# Reading an antibody's interface with an ArsR family regulator

The starting design is an antibody Fv that sits across helices, strands and loops of an ArsR family transcriptional regulator from Mycobacteriales. Nothing here is measured: every structure and every effect on binding is a computed prediction.

Target sequence: MSGREELLDLADRWAGLFKLLGDPTRLRLLAVMHHRAPGTATVTDLAEATGVRVATASAALRAMEAAGVVSGERVGREVRYTLDNSRIHDVLHHVGFSHDSYSHESLD

Starting design: VH: QVQLVQSGAEVKKPGASVKVSCKASGYTFTDYVIHWVRQAPGQGLEWMGYIYPEKDFTKYNEKFKGKATMTSDTSASTAYMELSSLRSDDTAVYYCARSKDWVRRVLDYWGQGTTVTVSS VL: DIVMTQSPSTLSASVGDRVTITCKASQSVFDNLAWYQQKPGKAPKLLISDASKLQSGVPSRFSGSGSGTEFTLTISSLQPDDFATYFCQQFDFSPPTFGQGTKLEIK

Predicted complex (target, then binder):
């Protein structure tokens, strides 16, 4: 693959990522999941934290799970969602979103 | 000096269980994620899952759901992995390893490995 | 699962040689790729993260490059300590997956 072809291919791959992130609902949900520890957020929790309706959050989360961006895990009777894609994680961190501290300085 | 020290080698019969330990030192145990990785004889590396001790949260590779159970004891800074219903193809070296983040699964320190041999 | 394919499977080389090991991903992993060194009977050791970021304590003769689907590990001048098996690993999608390994042997 030539250097020009590699550059254009890279642009295409990033375009898909930015299209996903360009939706306000998805970005809000991802920001909250990036901030929180894994296994801590239900659909209801995420809807409340982001100010969207539960149905909207649920649809977005299922779409993002299908795309390999988040994962749902059953904990008792609920499904808890976590961010599960390193590239999305890295972009969110780079643009200024932070984790809830899970070092010795927990931010409970 | 970050260190992960695993329990010793095990020889088991098919159908038995084994529990491997991984004791962490030199860092705050609850700040990091502990992963388990297997390496069958002469083979490459295969990720089995992780535990995040602070929340007692686990995520398994689908391939190992029902086979592996990962737990931790925060007071002992120790992670555990139990393998059930052992078969001969479970013979492998099992490593624990840590990452800073449950998303970015870069494994910066590894235990010495625990050899589990399953034979009749 | 993302399949990571390394080439060559075995590489024979002499002290002082420049060697290159290639890793290909079955789909883009951007720069979310790590390289590990494993000596016989030992655990893997992290050499490089994020395709090109050298880990602390790793000699500067090791370097990594690439993005997307193709990555290389280069050792600029082989030392006796470098004869080992090398693995790439993607950490972009779950589950993280490893290449099958490249065994670097003394010629």
């Amino acid at each position: 693959m030539s250097g020009r072809e590699e550059l254009l291919d890279l642009a295409d791959r990033w375009a898909g990522l930015f299209k996903l992130l360009g939706d306000p609902t998805r970005l809000r949900l991802l920001a909250v999941m990036h901030h929180r520890a894994p296994g801590t957020a239900t659909v209801t929790d995420l809807a409340e934290a982001t100010g969207v309706r539960v149905a909207t959050a649920s649809a977005a989360l299922r779409a993002m799970e299908a795309a390999g961006v988040v994962s749902g895990e059953r904990v008792g009777r609920e499904v808890r969602y976590t961010l599960d894609n390193s590239r999305i994680h890295d972009v969110l961190h780079h643009v200024g979103f932070s984790h809830d501290s899970y070092s010795h300085e927990s931010l409970d | 000096q970050v260190q992960l020290v695993q329990s010793g080698a095990e020889v088991k019969k098919p159908g038995a269980s084994v529990k491997v330990s991984c004791k962490a030192s030199g860092y705050t145990f609850t700040d990091y994620v502990i992963h388990w990785v297997r390496q069958a004889p002469g083979q490459g590396l295969e990720w089995m899952g992780y535990i995040y001790p602070e929340k007692d949260f686990t995520k398994y590779n689908e391939k190992f759901k029902g086979k592996a159970t990962m737990t931790s004891d925060t007071s002992a800074s120790t992670a555990y992995m139990e393998l059930s219903s052992l078969r001969s193809d479970d013979t492998a070296v099992y490593y624990c390893a840590r990452s800073k983040d449950w998303v970015r699964r870069v494994l910066d320190y590894w235990g010495q490995g625990t050899t589990v041999t399953v034979s009749s | 699962d993302i399949v990571m394919t390394q080439s060559p499977s075995t590489l024979s080389a002499s002290v002082g040689d420049r060697v290159t090991i290639t890793c290909k991903a079955s789909q883009s992993v951007f720069d979310n790729l790590a390289w590990y060194q494993q000596k016989p009977g030992k655990a893997p050791k992290l050499l490089i993260s994020d395709a090109s970021k050298l880990q602390s304590g790793v000699p500067s003769r090791f370097s990594g490059s690439g993005s997307g689907t193709e990555f290389t590990l280069t050792i600029s001048s082989l030392q006796p300590d470098d004869f080992a098996t090398y693995f790439c690993q993607q950490f972009d999608f779950s589950p993280p997956t490893f290449g099958q390994g490249t065994k670097l042997e003394i010629k």

Residues are numbered sequentially along each chain, and antibody residues are always marked heavy or light.

In CDR-H2, heavy Y52, K55 and F57 cover the target's A37–T40 loop, joined by heavy W102 from CDR-H3. Heavy K59 and R105 form salt bridges with target D84, while heavy V103 lies against target N85 and H89. Nearby, light D92 hydrogen-bonds to the backbone of target S86 and R87, and light F30 rests among target R13, W14 and R87.

Each mutant is compared with the reference, the best design so far, beginning with this one.

## Heavy K55→Y

What happens when a ring replaces the lysine beside the target loop? The result is a predicted loss, so the reference stands. Heavy K55 lies against target A37 and T40, but the mutant cannot be placed reliably on the target, leaving no new contacts to explain why.

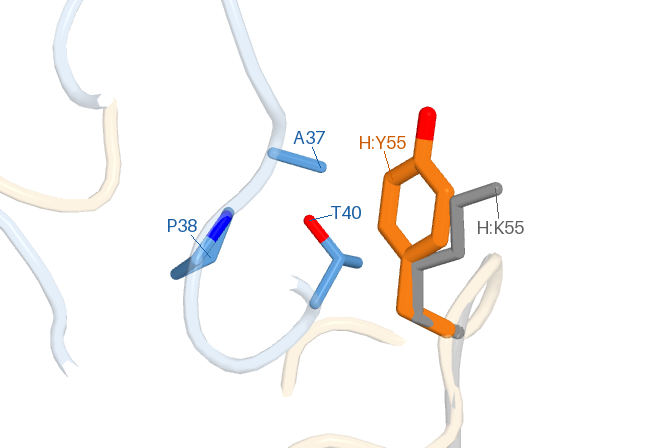
Heavy K55→Y, with the old side chain in gray, the new one in orange, and target A37, P38 and T40 in blue. Only one of the repeated predictions is pictured each time, with dashes for its possible hydrogen bonds; the description keeps to bonds found in a majority of the models.

## Heavy W102→Y / light D92→N

How does a smaller aromatic fare alongside an acid turned amide? This mutant is predicted to bind better and becomes the reference.

Heavy W102 spreads over target R36, A37, P38, H99 and Y102, whereas the tyrosine settles against target P38 and T82. Light N92 keeps the aspartate's hydrogen bonds to the backbone of target S86 and R87, which need no charge. Elsewhere, light F30 reaches target L17, and heavy V103 trades a backbone hydrogen bond to target S86 for contact with target D84. A better-fitting ring could help, as could less negative charge near that acid, but the two replacements cannot be separated.

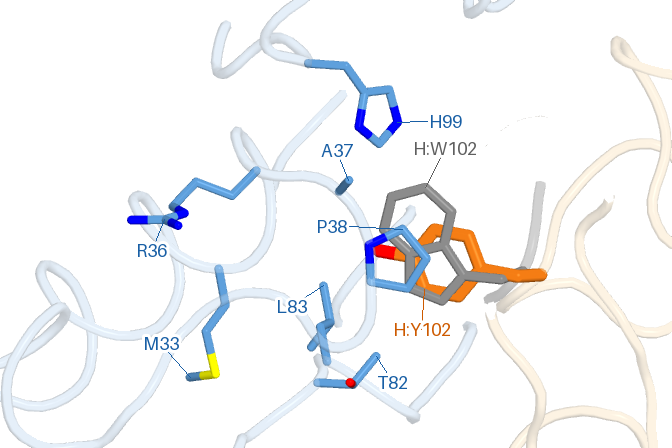
Heavy W102→Y among target residues including R36, A37, P38, T82 and H99.

## Heavy K59→I / heavy R105→N

Can neutral side chains stand in for two positive ones? The pair is computed to be strongly unfavorable and is dropped. In the reference, both residues form salt bridges with target D84, and heavy K59 also hydrogen-bonds to target S71. The mutant has no dependable modelled position, but depriving one carboxylate of both positive partners is a plausible cause.

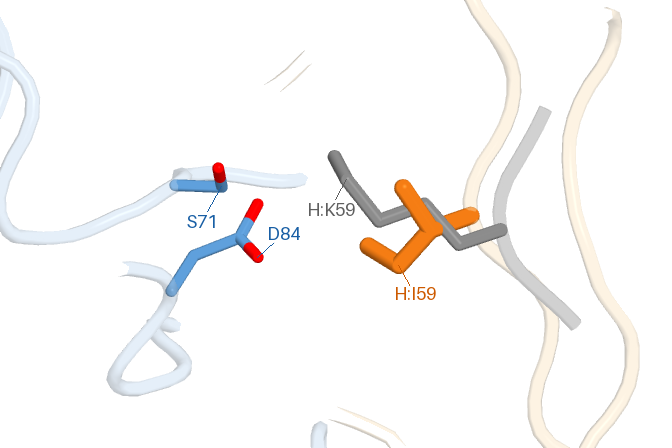
Heavy K59→I beside target S71 and D84.

## Heavy V103→R / light N32→Y

What do larger side chains do around the target's S86–D90 stretch? The mutant underperforms in silico, and neither replacement is kept.

Heavy V103 nestles against target D84, N85, S86 and H89. Arginine reaches further, touching target L83 and hydrogen-bonding to target H34 and H89. Light N32 only grazes target S86, R87 and D90, while tyrosine presses against them and hydrogen-bonds to the aspartate. Meanwhile, light F30 loses target W14 and L17. The added bulk may shift the antibody, exchanging hydrophobic contact for polar bonds that must compete with water.

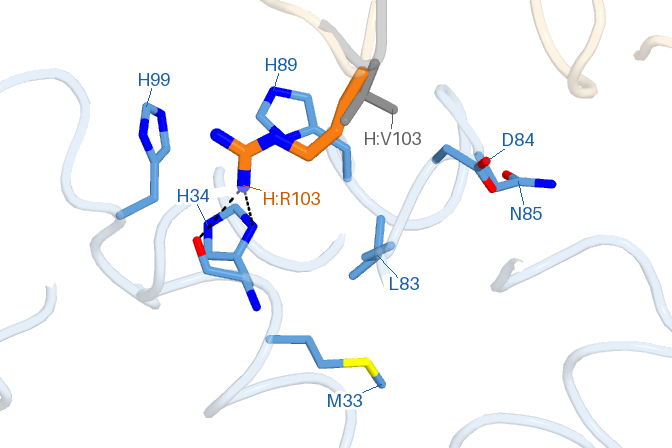
Heavy V103→R among target residues including H34, L83, D84, N85 and H89.

## Heavy D31→S / light F30→Y

How does a new hydroxyl in each chain's first CDR affect the fit? Together these replacements are predicted to impair binding, and the reference is unchanged. Heavy D31 merely brushes target H104, and serine makes no lasting contact. Light Y30 keeps the phenylalanine's contacts with target W14, L17 and R87 but loses target R13. A hydroxyl may sit poorly in this partly hydrophobic patch, though the heavy replacement could contribute too.

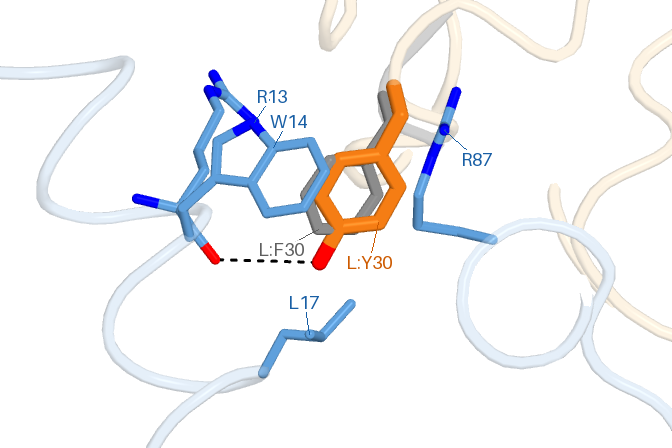
Light F30→Y with target R13, W14, L17 and R87.

## Heavy Y52→F / light N92→V

What if two interface side chains give up their polar groups? Predicted binding is about the same, so the reference stays. Heavy F52 still meets target P38 and adds target Y102, suggesting that the ring matters more than the hydroxyl. Light V92 loses the hydrogen bond to target R87 but keeps the backbone pairing with target S86. Small shifts elsewhere may cancel: light F30 loses target L17, while light N32 gains a hydrogen bond to target S86.

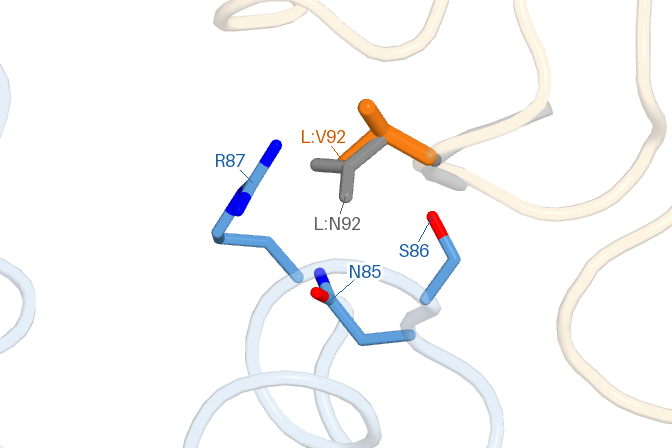
Light N92→V next to target N85, S86 and R87.

## Heavy K59→T / light N92→S

Do short, hydroxyl-bearing side chains suit these positions? They bring a large predicted loss and are set aside. No trustworthy complex emerges, so any explanation rests on the old contacts. Threonine cannot reproduce the salt bridge from heavy K59 to target D84 and may fall short of target S71. Serine could also disturb the bonds that light N92 makes with target S86 and R87.

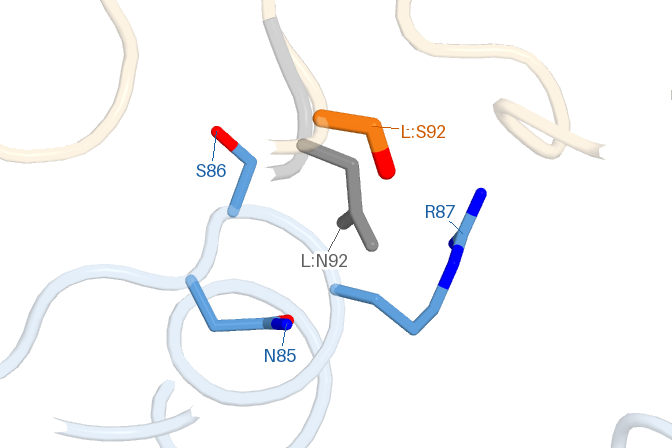
Light N92→S next to target N85, S86 and R87.

## Heavy K100→E / heavy D101→S

Does rearranging the charges in this part of CDR-H3 matter? The computed effect is roughly neutral, and the reference is retained. Neither lysine nor glutamate at heavy 100 engages the target consistently. Heavy S101 gives up the aspartate's hydrogen bond to target H89, which suggests that this bond contributes little.

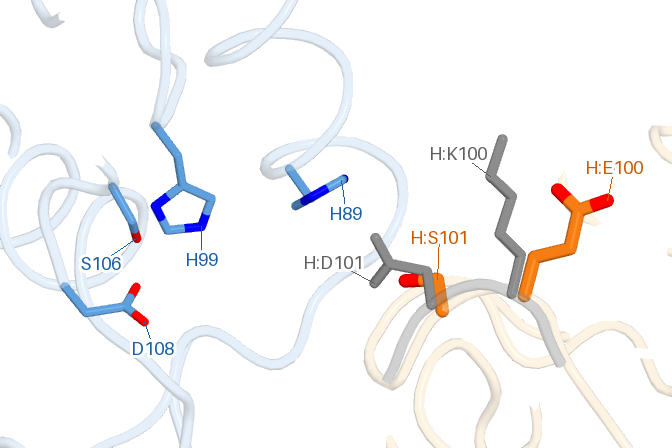
Heavy K100→E / heavy D101→S with target H89, H99, S106 and D108.

## Heavy Y102→T / light F93→L

What follows when two rings give way to smaller side chains? The mutant is predicted to bind far worse and is not carried forward. Heavy Y102 rests on target P38 and T82, and light F93 covers target G68. Flat rings often suit proline and the exposed backbone of glycine, so either change could be costly. The mutant's placement is too uncertain to show which.

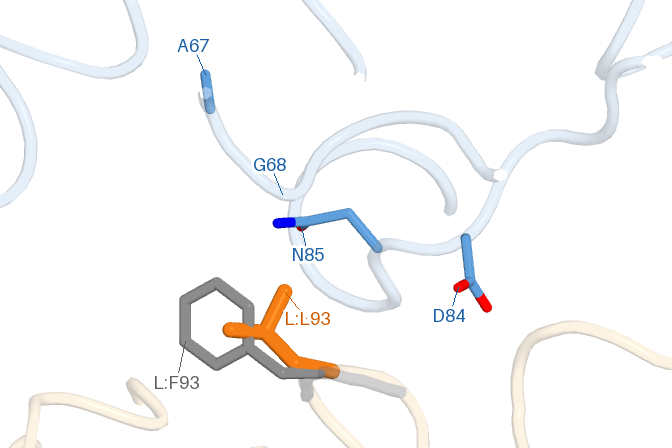
Light F93→L near target A67, G68, D84 and N85.

## Light S94→Y

How does a tyrosine fare in place of a serine beside target D84? This single replacement gives a predicted gain and makes a new reference.

Light S94 hydrogen-bonds to target D84, whereas the tyrosine lies against it. Heavy K59 and R105 both lose their salt bridges to that aspartate, and heavy R105 hydrogen-bonds to its backbone instead. Close packing and the backbone bond apparently outweigh what is lost, so those salt bridges seem to be only one way of holding this loop.

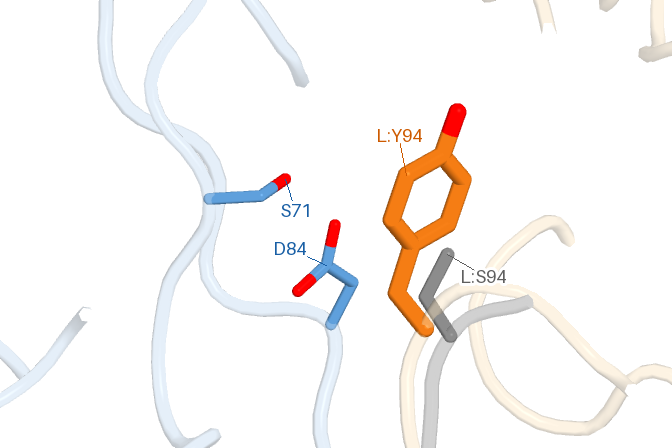
Light S94→Y beside target S71 and D84.

## Heavy F57→I / heavy R104→T

Can branched side chains take over from a ring and an arginine? This mutant underperforms badly in silico, leaving the reference in place. Heavy F57 covers target P38 and G39, while heavy R104 only skims target S86. Losing the ring over that proline and glycine looks the likelier cause, but the replacements come together and no reliable structure settles the matter.

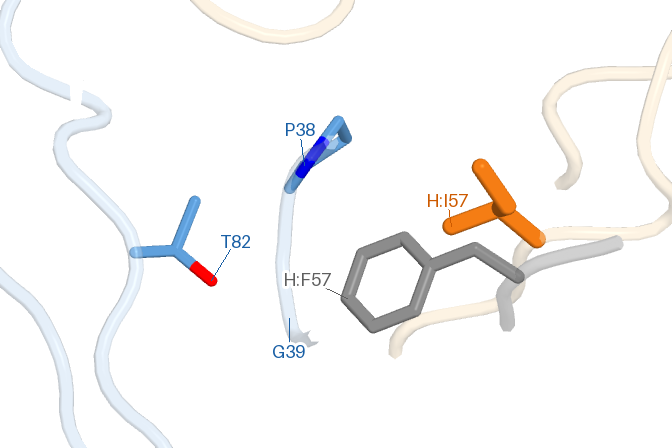
Heavy F57→I with target P38, G39 and T82.

## Light D31→T / light N92→S

What happens when two partners of target R87 change at once? The combination is predicted to impair binding severely, and both replacements are discarded.

The salt bridge from light D31 to target R87 dwindles to a glancing contact with threonine. Light S92 keeps the backbone pairing with target S86 but loses the hydrogen bond to target R87, and light F30 slips off target R13 and L17. New heavy-chain salt bridges to target D84 and D90 do not compensate. Since the mutant with light V92 loses the same hydrogen bond at little predicted cost, suspicion falls on the missing acid or on serine itself.

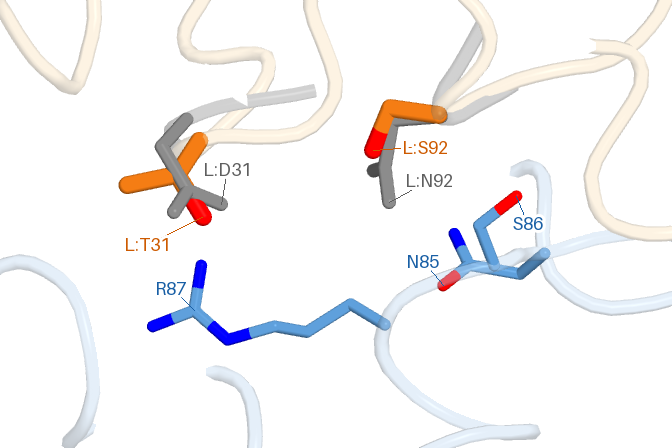
Light D31→T / light N92→S around target N85, S86 and R87.

## Heavy K55→Y / light Y94→V

How does tyrosine at heavy 55 behave in the current reference, paired with valine at light 94? The pair is computed to be favorable, and this mutant becomes the reference.

Heavy K55 now hardly reaches target A37, while tyrosine lies against both target A37 and P38. Light V94 maintains contact with target D84 using a smaller side chain. Fuller coverage of the proline loop is a tempting explanation, yet heavy K55→Y alone is a predicted loss in the starting design. Either its effect depends on the surrounding replacements, or the valine supplies the gain.

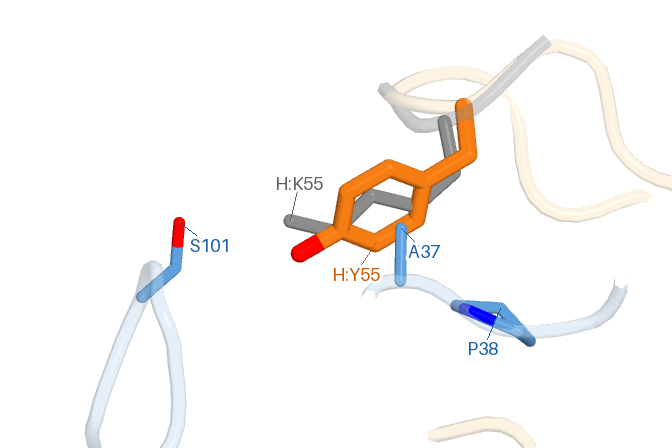
Heavy K55→Y with target A37, P38 and S101.

## Heavy K100→P / light V94→L

What comes of a proline in CDR-H3 and a slightly longer side chain in CDR-L3? Predicted binding hardly moves, so the reference holds. Heavy K100 has only a faint contact with target E105, and proline has no persistent one. Light L94 sits against target D84 as valine does, suggesting some freedom in size there.

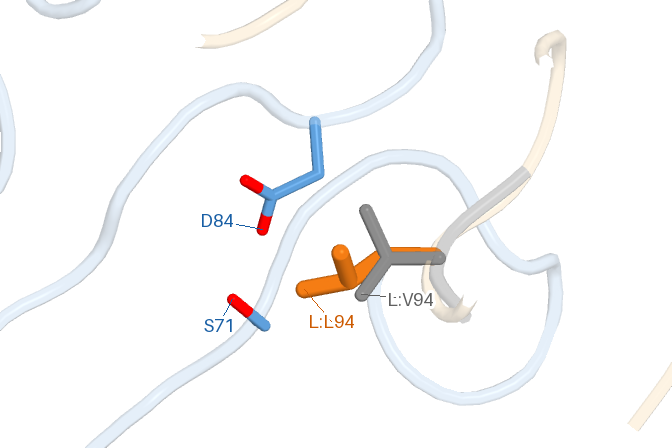
Light V94→L beside target S71 and D84.

## Heavy V103→T / light D31→Q

Can neutral polar side chains replace a hydrophobic one and an acid? The outcome is a large predicted loss, and neither is adopted.

Heavy T103 keeps the valine's contacts with target S86 and H89, adds target D84, and pairs with the backbone of target S86. However, light N92 loses its own pairing with that backbone, and heavy K59 loses a salt bridge to target E73. Light Q31 offers target R87 a hydrogen bond and packing in place of a salt bridge. Both mutants that remove this acid fare poorly, which points to its charge, although neither isolates it.

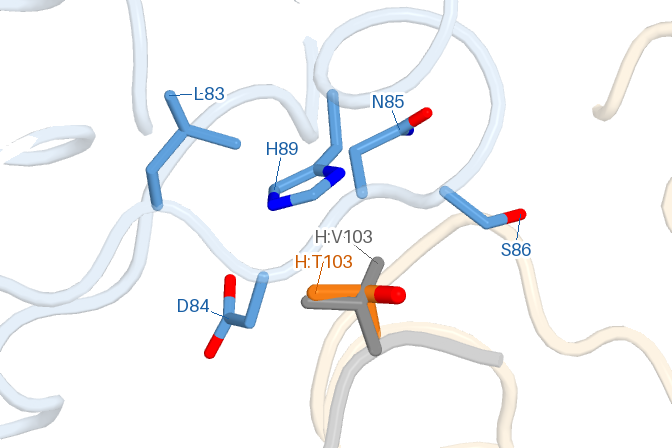
Heavy V103→T among target L83, D84, N85, S86 and H89.

## Heavy K55→Y / heavy W102→Y / light D92→N / light S94→V

The best design of the series carries these four replacements. It is predicted to bind far better than the start, and its interface is modelled with moderate confidence.

Final design: VH: QVQLVQSGAEVKKPGASVKVSCKASGYTFTDYVIHWVRQAPGQGLEWMGYIYPEYDFTKYNEKFKGKATMTSDTSASTAYMELSSLRSDDTAVYYCARSKDYVRRVLDYWGQGTTVTVSS VL: DIVMTQSPSTLSASVGDRVTITCKASQSVFDNLAWYQQKPGKAPKLLISDASKLQSGVPSRFSGSGSGTEFTLTISSLQPDDFATYFCQQFNFVPPTFGQGTKLEIK

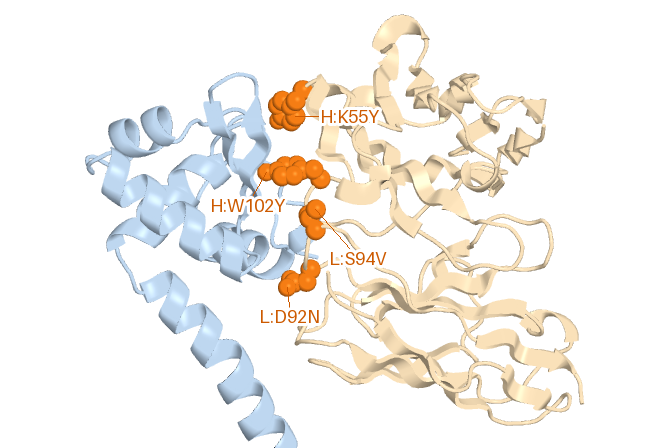
The final complex, with the target in pale blue, the antibody in pale orange, and side chains that differ from the start as orange spheres.

## What this target wants from a binder

The predictions favor aromatic rings around target P38, supplied by heavy 52, 55, 57 and 102. Tyrosine or phenylalanine serves at heavy 52, and the best design has phenylalanine at heavy 57 and tyrosine at heavy 102. Tyrosine at heavy 55 is supported only in combination with other replacements. Light F30 and F93 add rings over the target's R13/W14/L17 patch and target G68.

Along the target's D84–H89 stretch, the favored arrangement is a compact hydrophobic heavy V103, an acidic light D31 facing target R87, and hydrogen bonds to the target backbone from light N92 and heavy R105. Light 94 does best with a side chain that can rest against target D84, such as tyrosine, valine or leucine. Heavy 59 appears to need a long, positive side chain, which in the final design reaches target S71 and E73.

The predictions argue against replacing the interface rings with smaller nonaromatic residues, neutralizing light D31 or heavy K59, or using serine at light 92, tyrosine at light 30, or arginine or threonine at heavy 103. These cautions all come from paired replacements, so each is tentative. Heavy 100 and 101 look tolerant, while extra hydrogen bonds bring no predicted benefit when the contacts of light F30 or the salt bridge to target R87 are given up along the way.